The target was a J domain-containing protein from Solanoideae, possibly just one domain of it.

Target sequence: MECNRDEAIRAKGIAEQKLMENDISGAHKFALKAQKMYPGLDGLSQFMEVVNVYVAHEKKTRGEVDLYGVLALDPSADDEAVRKQYKKLALALHPDKNKSVGADGAFKIVSEAWSVLYDRSKRAMTEKKRATTNEGVKKPTTTYSRKKKKGESSSH

Starting binder: QMTLEELLAYVREALEFMVIELKELAKRVRSAGSPEAVRKYIEKFEDIAKSTAEDLEEDYEEFERSERERRRRERRRQ

The two are predicted to dock like this:
Amino acid sequence: MECNRDEAIRAKGIAEQKLMENDISGAHKFALKAQKMYPGLDGLSQFMEVVNVYVAHEKKTRGEVDLYGVLALDPSADDEAVRKQYKKLALALHPDKNKSVGADGAFKIVSEAWSVLYDRSKRAMTEKKRATTNEGVKKPTTTYSRKKKKGESSSH
Amino acid sequence: QMTLEELLAYVREALEFMVIELKELAKRVRSAGSPEAVRKYIEKFEDIAKSTAEDLEEDYEEFERSERERRRRERRRQ
């Protein structure tokens, strides 16, 4: 008898409706209920991946999204770990593989988190470069030697 | 130890990921408000494309090592 399966289908449907209404805690509660009733329900694991992104996105500290939490990473994760986790989540949420309610929105949340962390890493590298090249040097550097030609005629 | 099936799966995943990234680039360029924004979007795409290619090169090298080991075992059994 599949009574728990039928109840899990109903709970997943409620969770989907709550997600569309932007009731993230309600969506999570009923998705977990469905999982307890029938863990092997079709599409539930994919839907849980979606809901987990929304749950992580709502956990804000002082009005800031926990970007590492959205990617399911520890804040000590390095740039390579961030990139690899982003690739994993982007593929898991891609429309061809994840047909769940809210998958597109979850992908946007994950993509934005990665984009912000990428921009921070780029800024940190740029600032480190400026700090090492110059600030205190007082020489006439109006020229820069053109010994090495840029390939400025690269395109026509 | 990597099989041909695993290598092909990694290649497919890398290609699927790059399709996602290309679609994102197209969206951002369509809505860009300045040439500088376009340049930033292209630079980000180039970085992720390069790292993805590097990941695939590593996967292919692992497959090549696995194939050499497999052929060595086959020769010993003959």

All structures and binding outcomes here were computed, not measured.

The first mutant was E43K, in the binder's second helix, where the glutamate only grazed target Y118. With this substitution, binding was predicted to weaken, so the starting design remained the reference. The lysine grazed Y118 too, leaving the drop unexplained by the contacts.

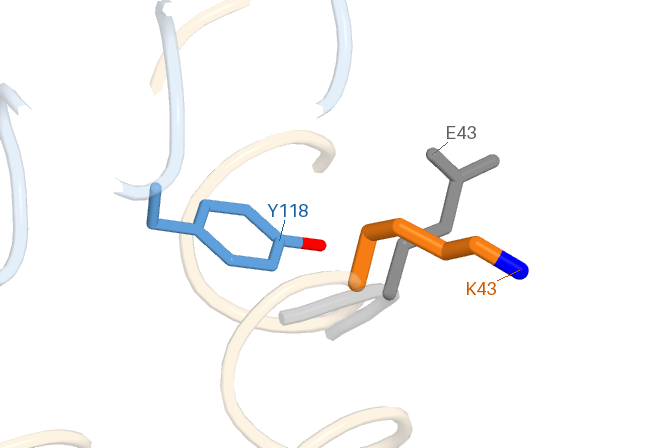
E43K beside target Y118, with the old side chain gray, the new one orange and the target blue. Each close-up shows one of several predicted models, with close polar atoms joined by dashes; the text goes by what most predictions agree on, which may be fewer bonds.

E16F, in the first helix, replaced a glutamate that formed a salt bridge with target K97. Predicted affinity stayed put, and the reference stood. The phenylalanine lay against target L91, D96 and K97, so the added packing may have offset the lost charge pair.

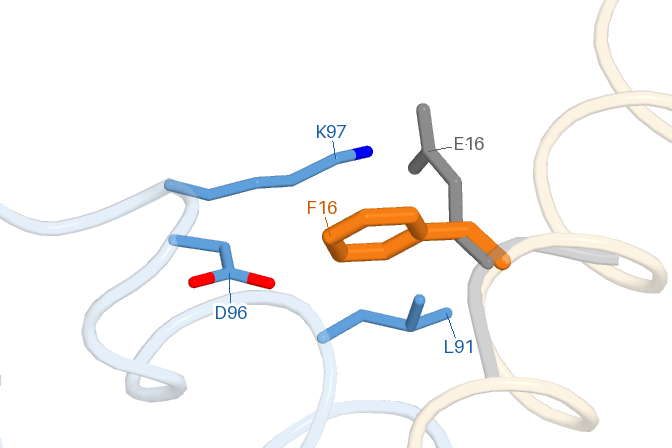
E16F with target L91, D96 and K97.

T52W changed a second-helix threonine that hydrogen-bonded to target K87. Basically, it pushed modelled binding far downward and was dropped. No reliable pose emerged; tryptophan was probably too bulky for a spot that had held a small polar side chain.

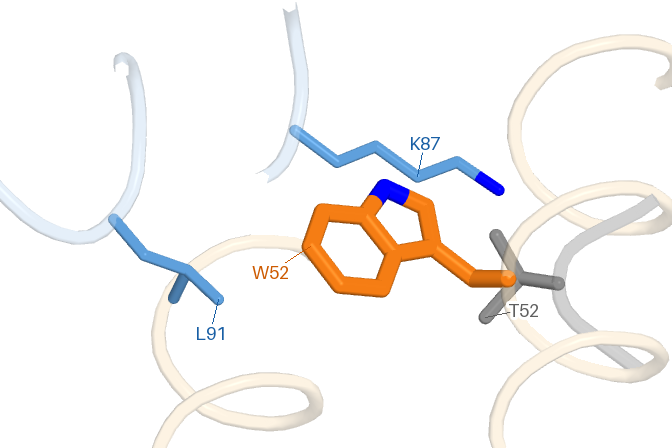
T52W with target K87 and L91.

Next came E13D, K44R, S51D and D55G together. Binder E13 had brushed target L91, K44 had touched W114, S115 and Y118, S51 had hydrogen-bonded to R83, and D55 had paired with R83 and K87. This mutant's affinity was estimated to be far below the reference's, and it was discarded. It had no dependable pose. Removing D55's salt bridges was a plausible cause, though any of the four could have contributed.

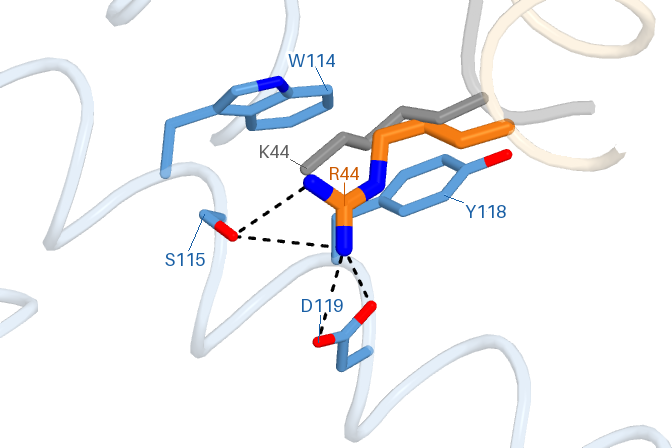
K44R with target W114, S115, Y118 and D119.

E54R reversed the charge of a second-helix residue with no lasting target contact. With it in place, binding was expected to strengthen, and this mutant became the reference. The arginine formed a salt bridge with target E80, which apparently outweighed having the positive R83 nearby.

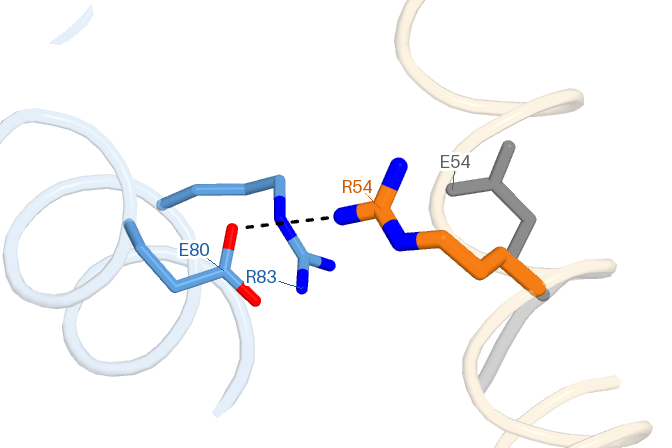
E54R with target E80 and R83.

K40R and S51G followed, both in the second helix. Binder K40 had made no steady contact, while S51 had packed and hydrogen-bonded against target R83. Predicted affinity increased, and both were carried forward. R40 only skimmed target D119, and G51 bonded to R83 through its backbone. Salt bridges also appeared from binder K44, D55 and E58 to target D119, K87 and K84, respectively. Removing the serine side chain may have let the helix settle closer, but neither substitution was tested alone.

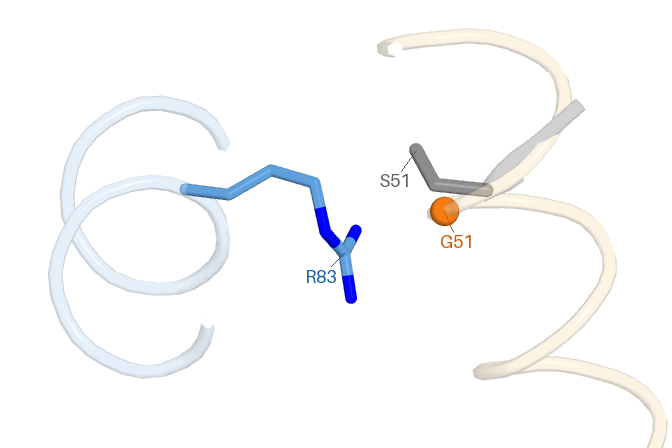
S51G with target R83.

Another mutant combined K23E, G51A, R54E and R65E. Binder K23 had paired with target D96, G51 had bonded to R83, R54 had paired with E80, and R65 had no stable contact. The set pushed computed binding downward and was not kept. E23 barely reached target H94, A51 packed on R83 without the backbone bond, and E54 and E65 held no steady contacts. The three salt bridges gained in the previous mutant vanished as well. Losing so many charge pairs, including the one to E80, probably accounted for the decline.

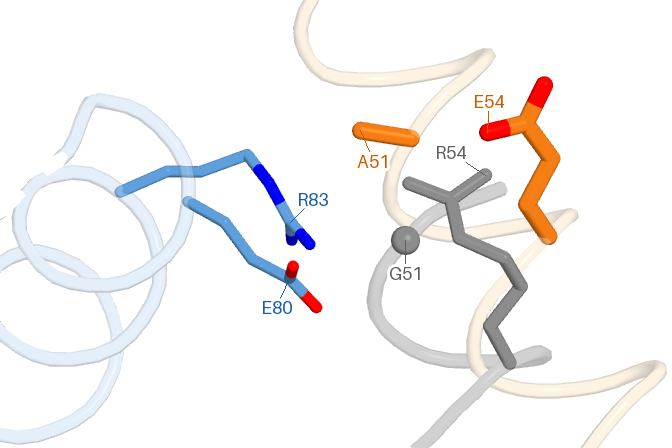
R54E and G51A with target E80 and R83.

V19R altered a first-helix valine that had no regular contact with the target. Estimated affinity was close to that of the reference, which stayed. The arginine found no partner either. Nearby, binder E16 traded its bridge to target K97 for packing on L91, and binder I20 left L91, with little apparent net effect.

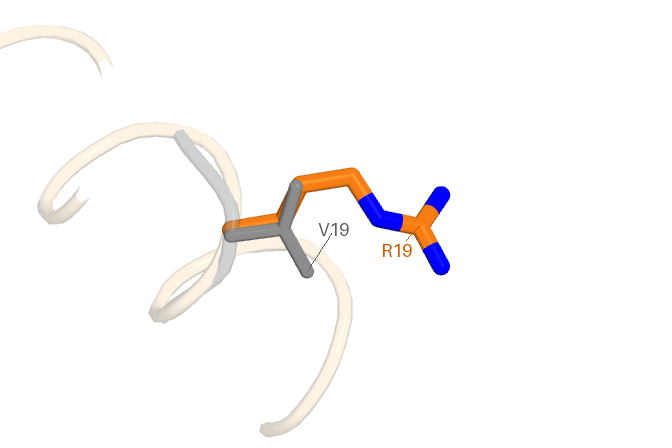
V19R, with the old binder laid onto the new pose and no target residue close enough to draw.

F17Y came paired with D55G. Binder F17 had nestled among target Y86, K87, A90 and L91, while D55 had bridged to R83, K84 and K87. Binding was predicted to weaken sharply, and the pair was rejected. No trustworthy pose was found. The added hydroxyl may have fitted poorly in a greasy site, but D55G, shared with an earlier steep drop, was also a suspect.

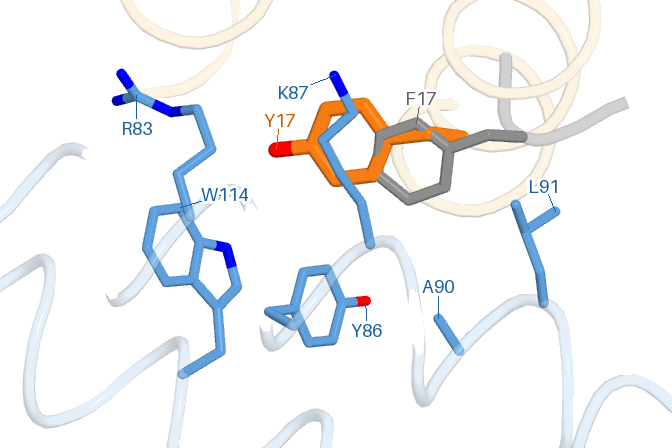
F17Y with target R83, Y86, K87, A90, L91 and W114.

E21L replaced a first-helix glutamate that both packed against and hydrogen-bonded to target Y86. Expected affinity decreased, leaving the reference unchanged. Leucine hardly touched Y86. Binder I48 gained packing on target R83, but binder R28, D55 and E58 lost their links to S111, K87 and K84. The tyrosine seemed to need a polar partner, which leucine could not provide.

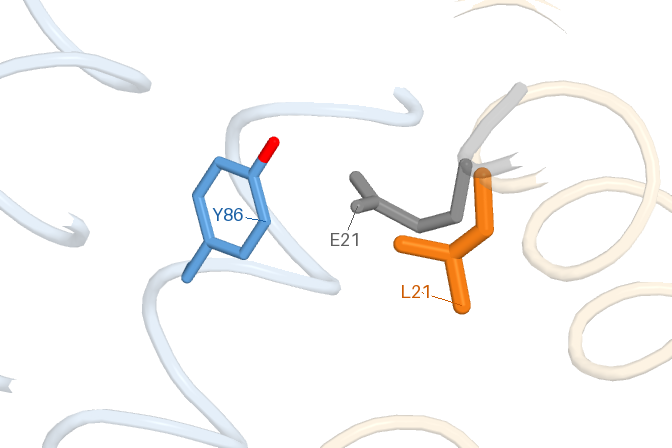
E21L with target Y86.

E21Q, A26V, K44E and I48L were then applied together. Binder E21 had bonded to target Y86, A26 had no steady contact, K44 had engaged S115, Y118 and D119, and I48 had rested on W114. The combination pushed predicted binding upward and became the reference. Q21 preserved the Y86 hydrogen bond, suggesting that charge was unnecessary there, and V26 stayed off the interface. E44 packed on target W114 and Y118 and hydrogen-bonded to W114, despite the like charge of D119 nearby. L48 spread across R83, Y86 and W114, and binder R28 moved its hydrogen bond from target S111 to S115. Fuller coverage of the aromatic residues may have helped, though no single substitution could be credited.

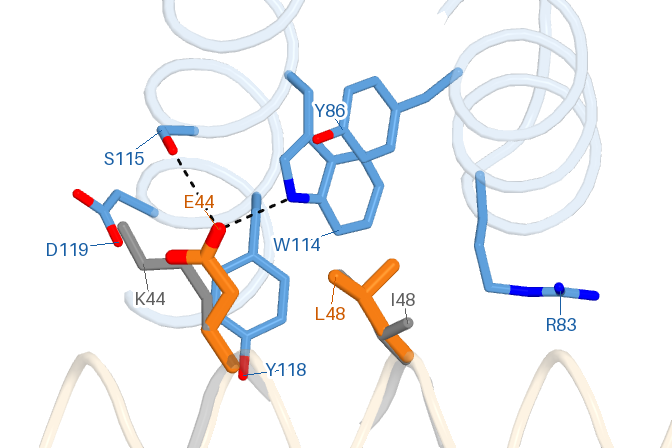
K44E and I48L with target R83, Y86, W114, S115, Y118 and D119.

E16H revisited the binder glutamate paired with target K97. This mutant's estimated affinity roughly matched the reference's, so it was not adopted. Histidine packed on target L91 and D96 and hydrogen-bonded to D96, while binder I20 lost touch with L91. As with phenylalanine, one set of contacts seemed to stand in for another.

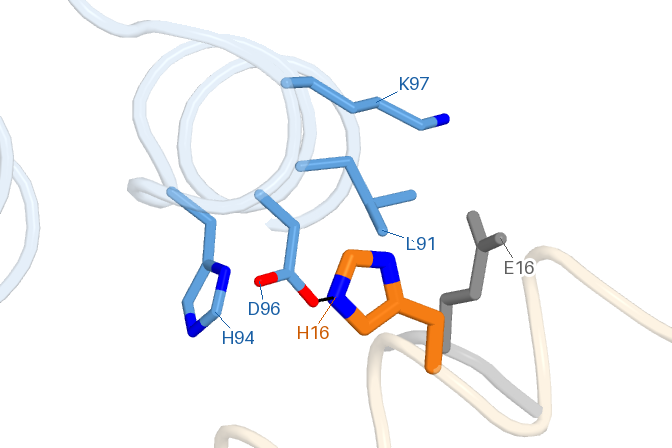
E16H with target L91, H94, D96 and K97.

F17T and E44M changed the binder ring lying on target Y86, K87, A90 and L91, and the glutamate against W114 and Y118. With both applied, modelled binding weakened greatly, and the reference held. T17 reached only K87. M44 packed on W114, S115 and Y118, but without the hydrogen bond. Binder R28 also lost target S115, although binder E24 and R40 gained links to H94 and D119. The likeliest cost was the hydrophobic surface left uncovered by the much smaller threonine.

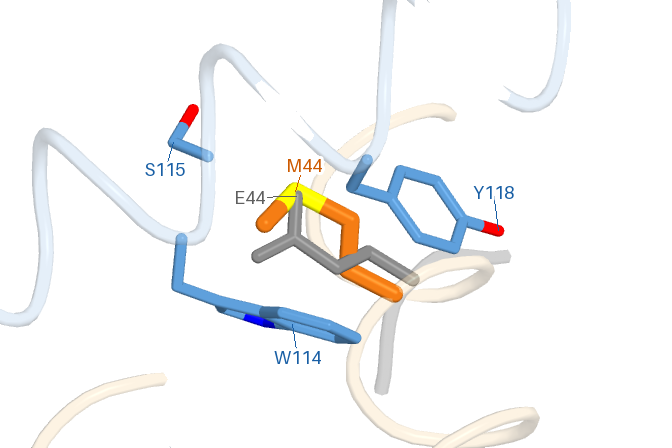
E44M with target W114, S115 and Y118.

E13L, E24A, E43M and E58K replaced four binder glutamates that had contacted target L91, F107, K122 and K84, respectively. Predicted affinity fell steeply, and none was retained. The pose shifted, with L13 covering target A90, L91 and F107, and A24 and M43 losing steady contact. K58 paired with E80 but sat against the positive R83. Binder R28, E44 and L48 each lost an interaction too. The extra hydrophobic contact apparently could not repay losses spread over both helices.

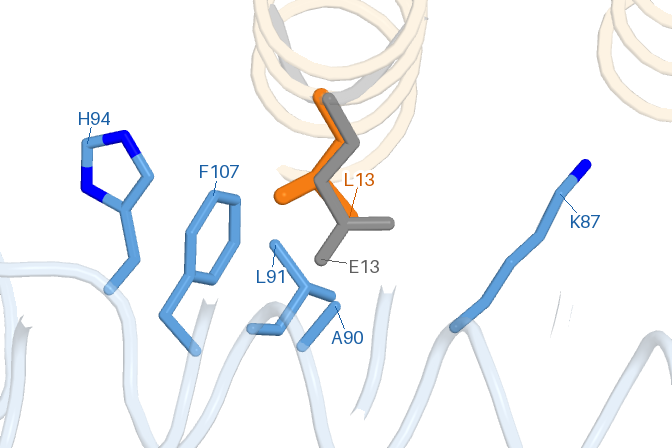
E13L, with the old binder laid onto the new pose, beside target K87, A90, L91, H94 and F107.

R28Q removed a first-helix arginine that hydrogen-bonded to target S115. Basically, computed binding went nowhere, and the reference was kept. The glutamine made no lasting contact, but binder R40 picked up target S115, Y118 and D119, perhaps compensating.

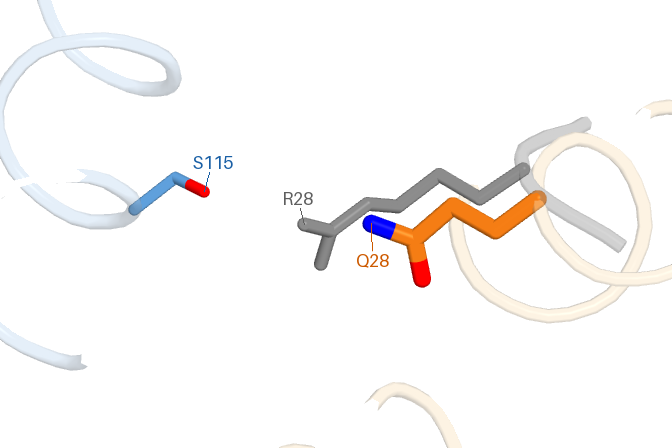
R28Q with target S115.

E24R, E44K, L48M and G51S came as a set. Binder E24 had leaned on target F107, E44 on W114 and Y118, and L48 on R83, Y86 and W114, while G51's backbone had bonded to R83. Affinity was estimated to be far lower than the reference's, and the mutant was set aside. The pose moved. R24 packed on target F107 and S111, K44 left W114 for S115 and D119, M48 kept leucine's partners, and S51 touched R83 without the hydrogen bond. Binder D55 and E58 both lost target K84, and R28 lost S115. Reversing two previously accepted substitutions may have unseated the second helix, though their effects could not be separated from the others.

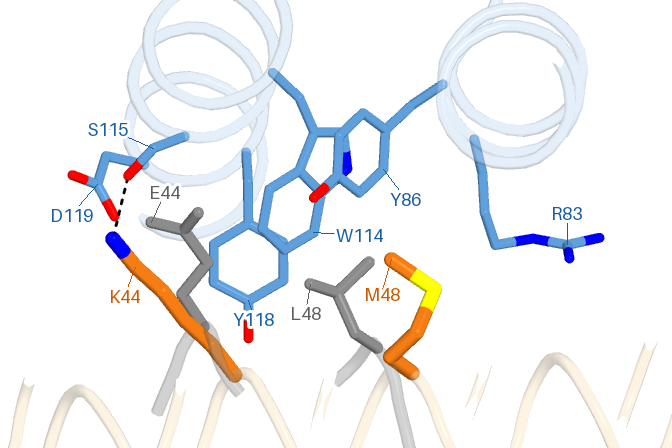
E44K and L48M with target R83, Y86, W114, S115, Y118 and D119.

The best design overall carried E21Q, A26V, K40R, K44E, I48L, S51G and E54R. It was predicted to bind far better than the start, with a confidently modelled interface.

Final binder: QMTLEELLAYVREALEFMVIQLKELVKRVRSAGSPEAVRRYIEEFEDLAKGTARDLEEDYEEFERSERERRRRERRRQ

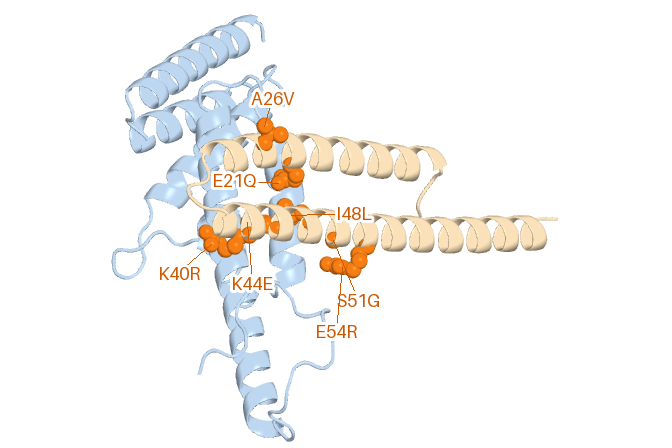
The final complex, with the target pale blue, the binder pale orange and side chains that differ from the start as orange spheres.

On the first helix, the predictions favored phenylalanine at binder position 17 against target Y86, K87, A90 and L91, supported by I20 on L91, H94 and F107. Position 21 needed a hydrogen-bonding partner for Y86, such as glutamine or glutamate. Positions 16, 19 and 28 tolerated the changes tried.

On the second helix, the favored design covered target W114 and Y118 with binder E44, D47 and L48, and kept small residues at 51 and 52. Its charges complemented the target's, with arginine at 54 for E80, aspartate at 55 for R83, K84 and K87, and glutamates at 58 and 43 for K84 and K122. The predictions argued against lysine at 43, leucine at 21 and tryptophan at 52. Replacing F17 or D55 also looked risky, though those were only ever changed alongside other residues.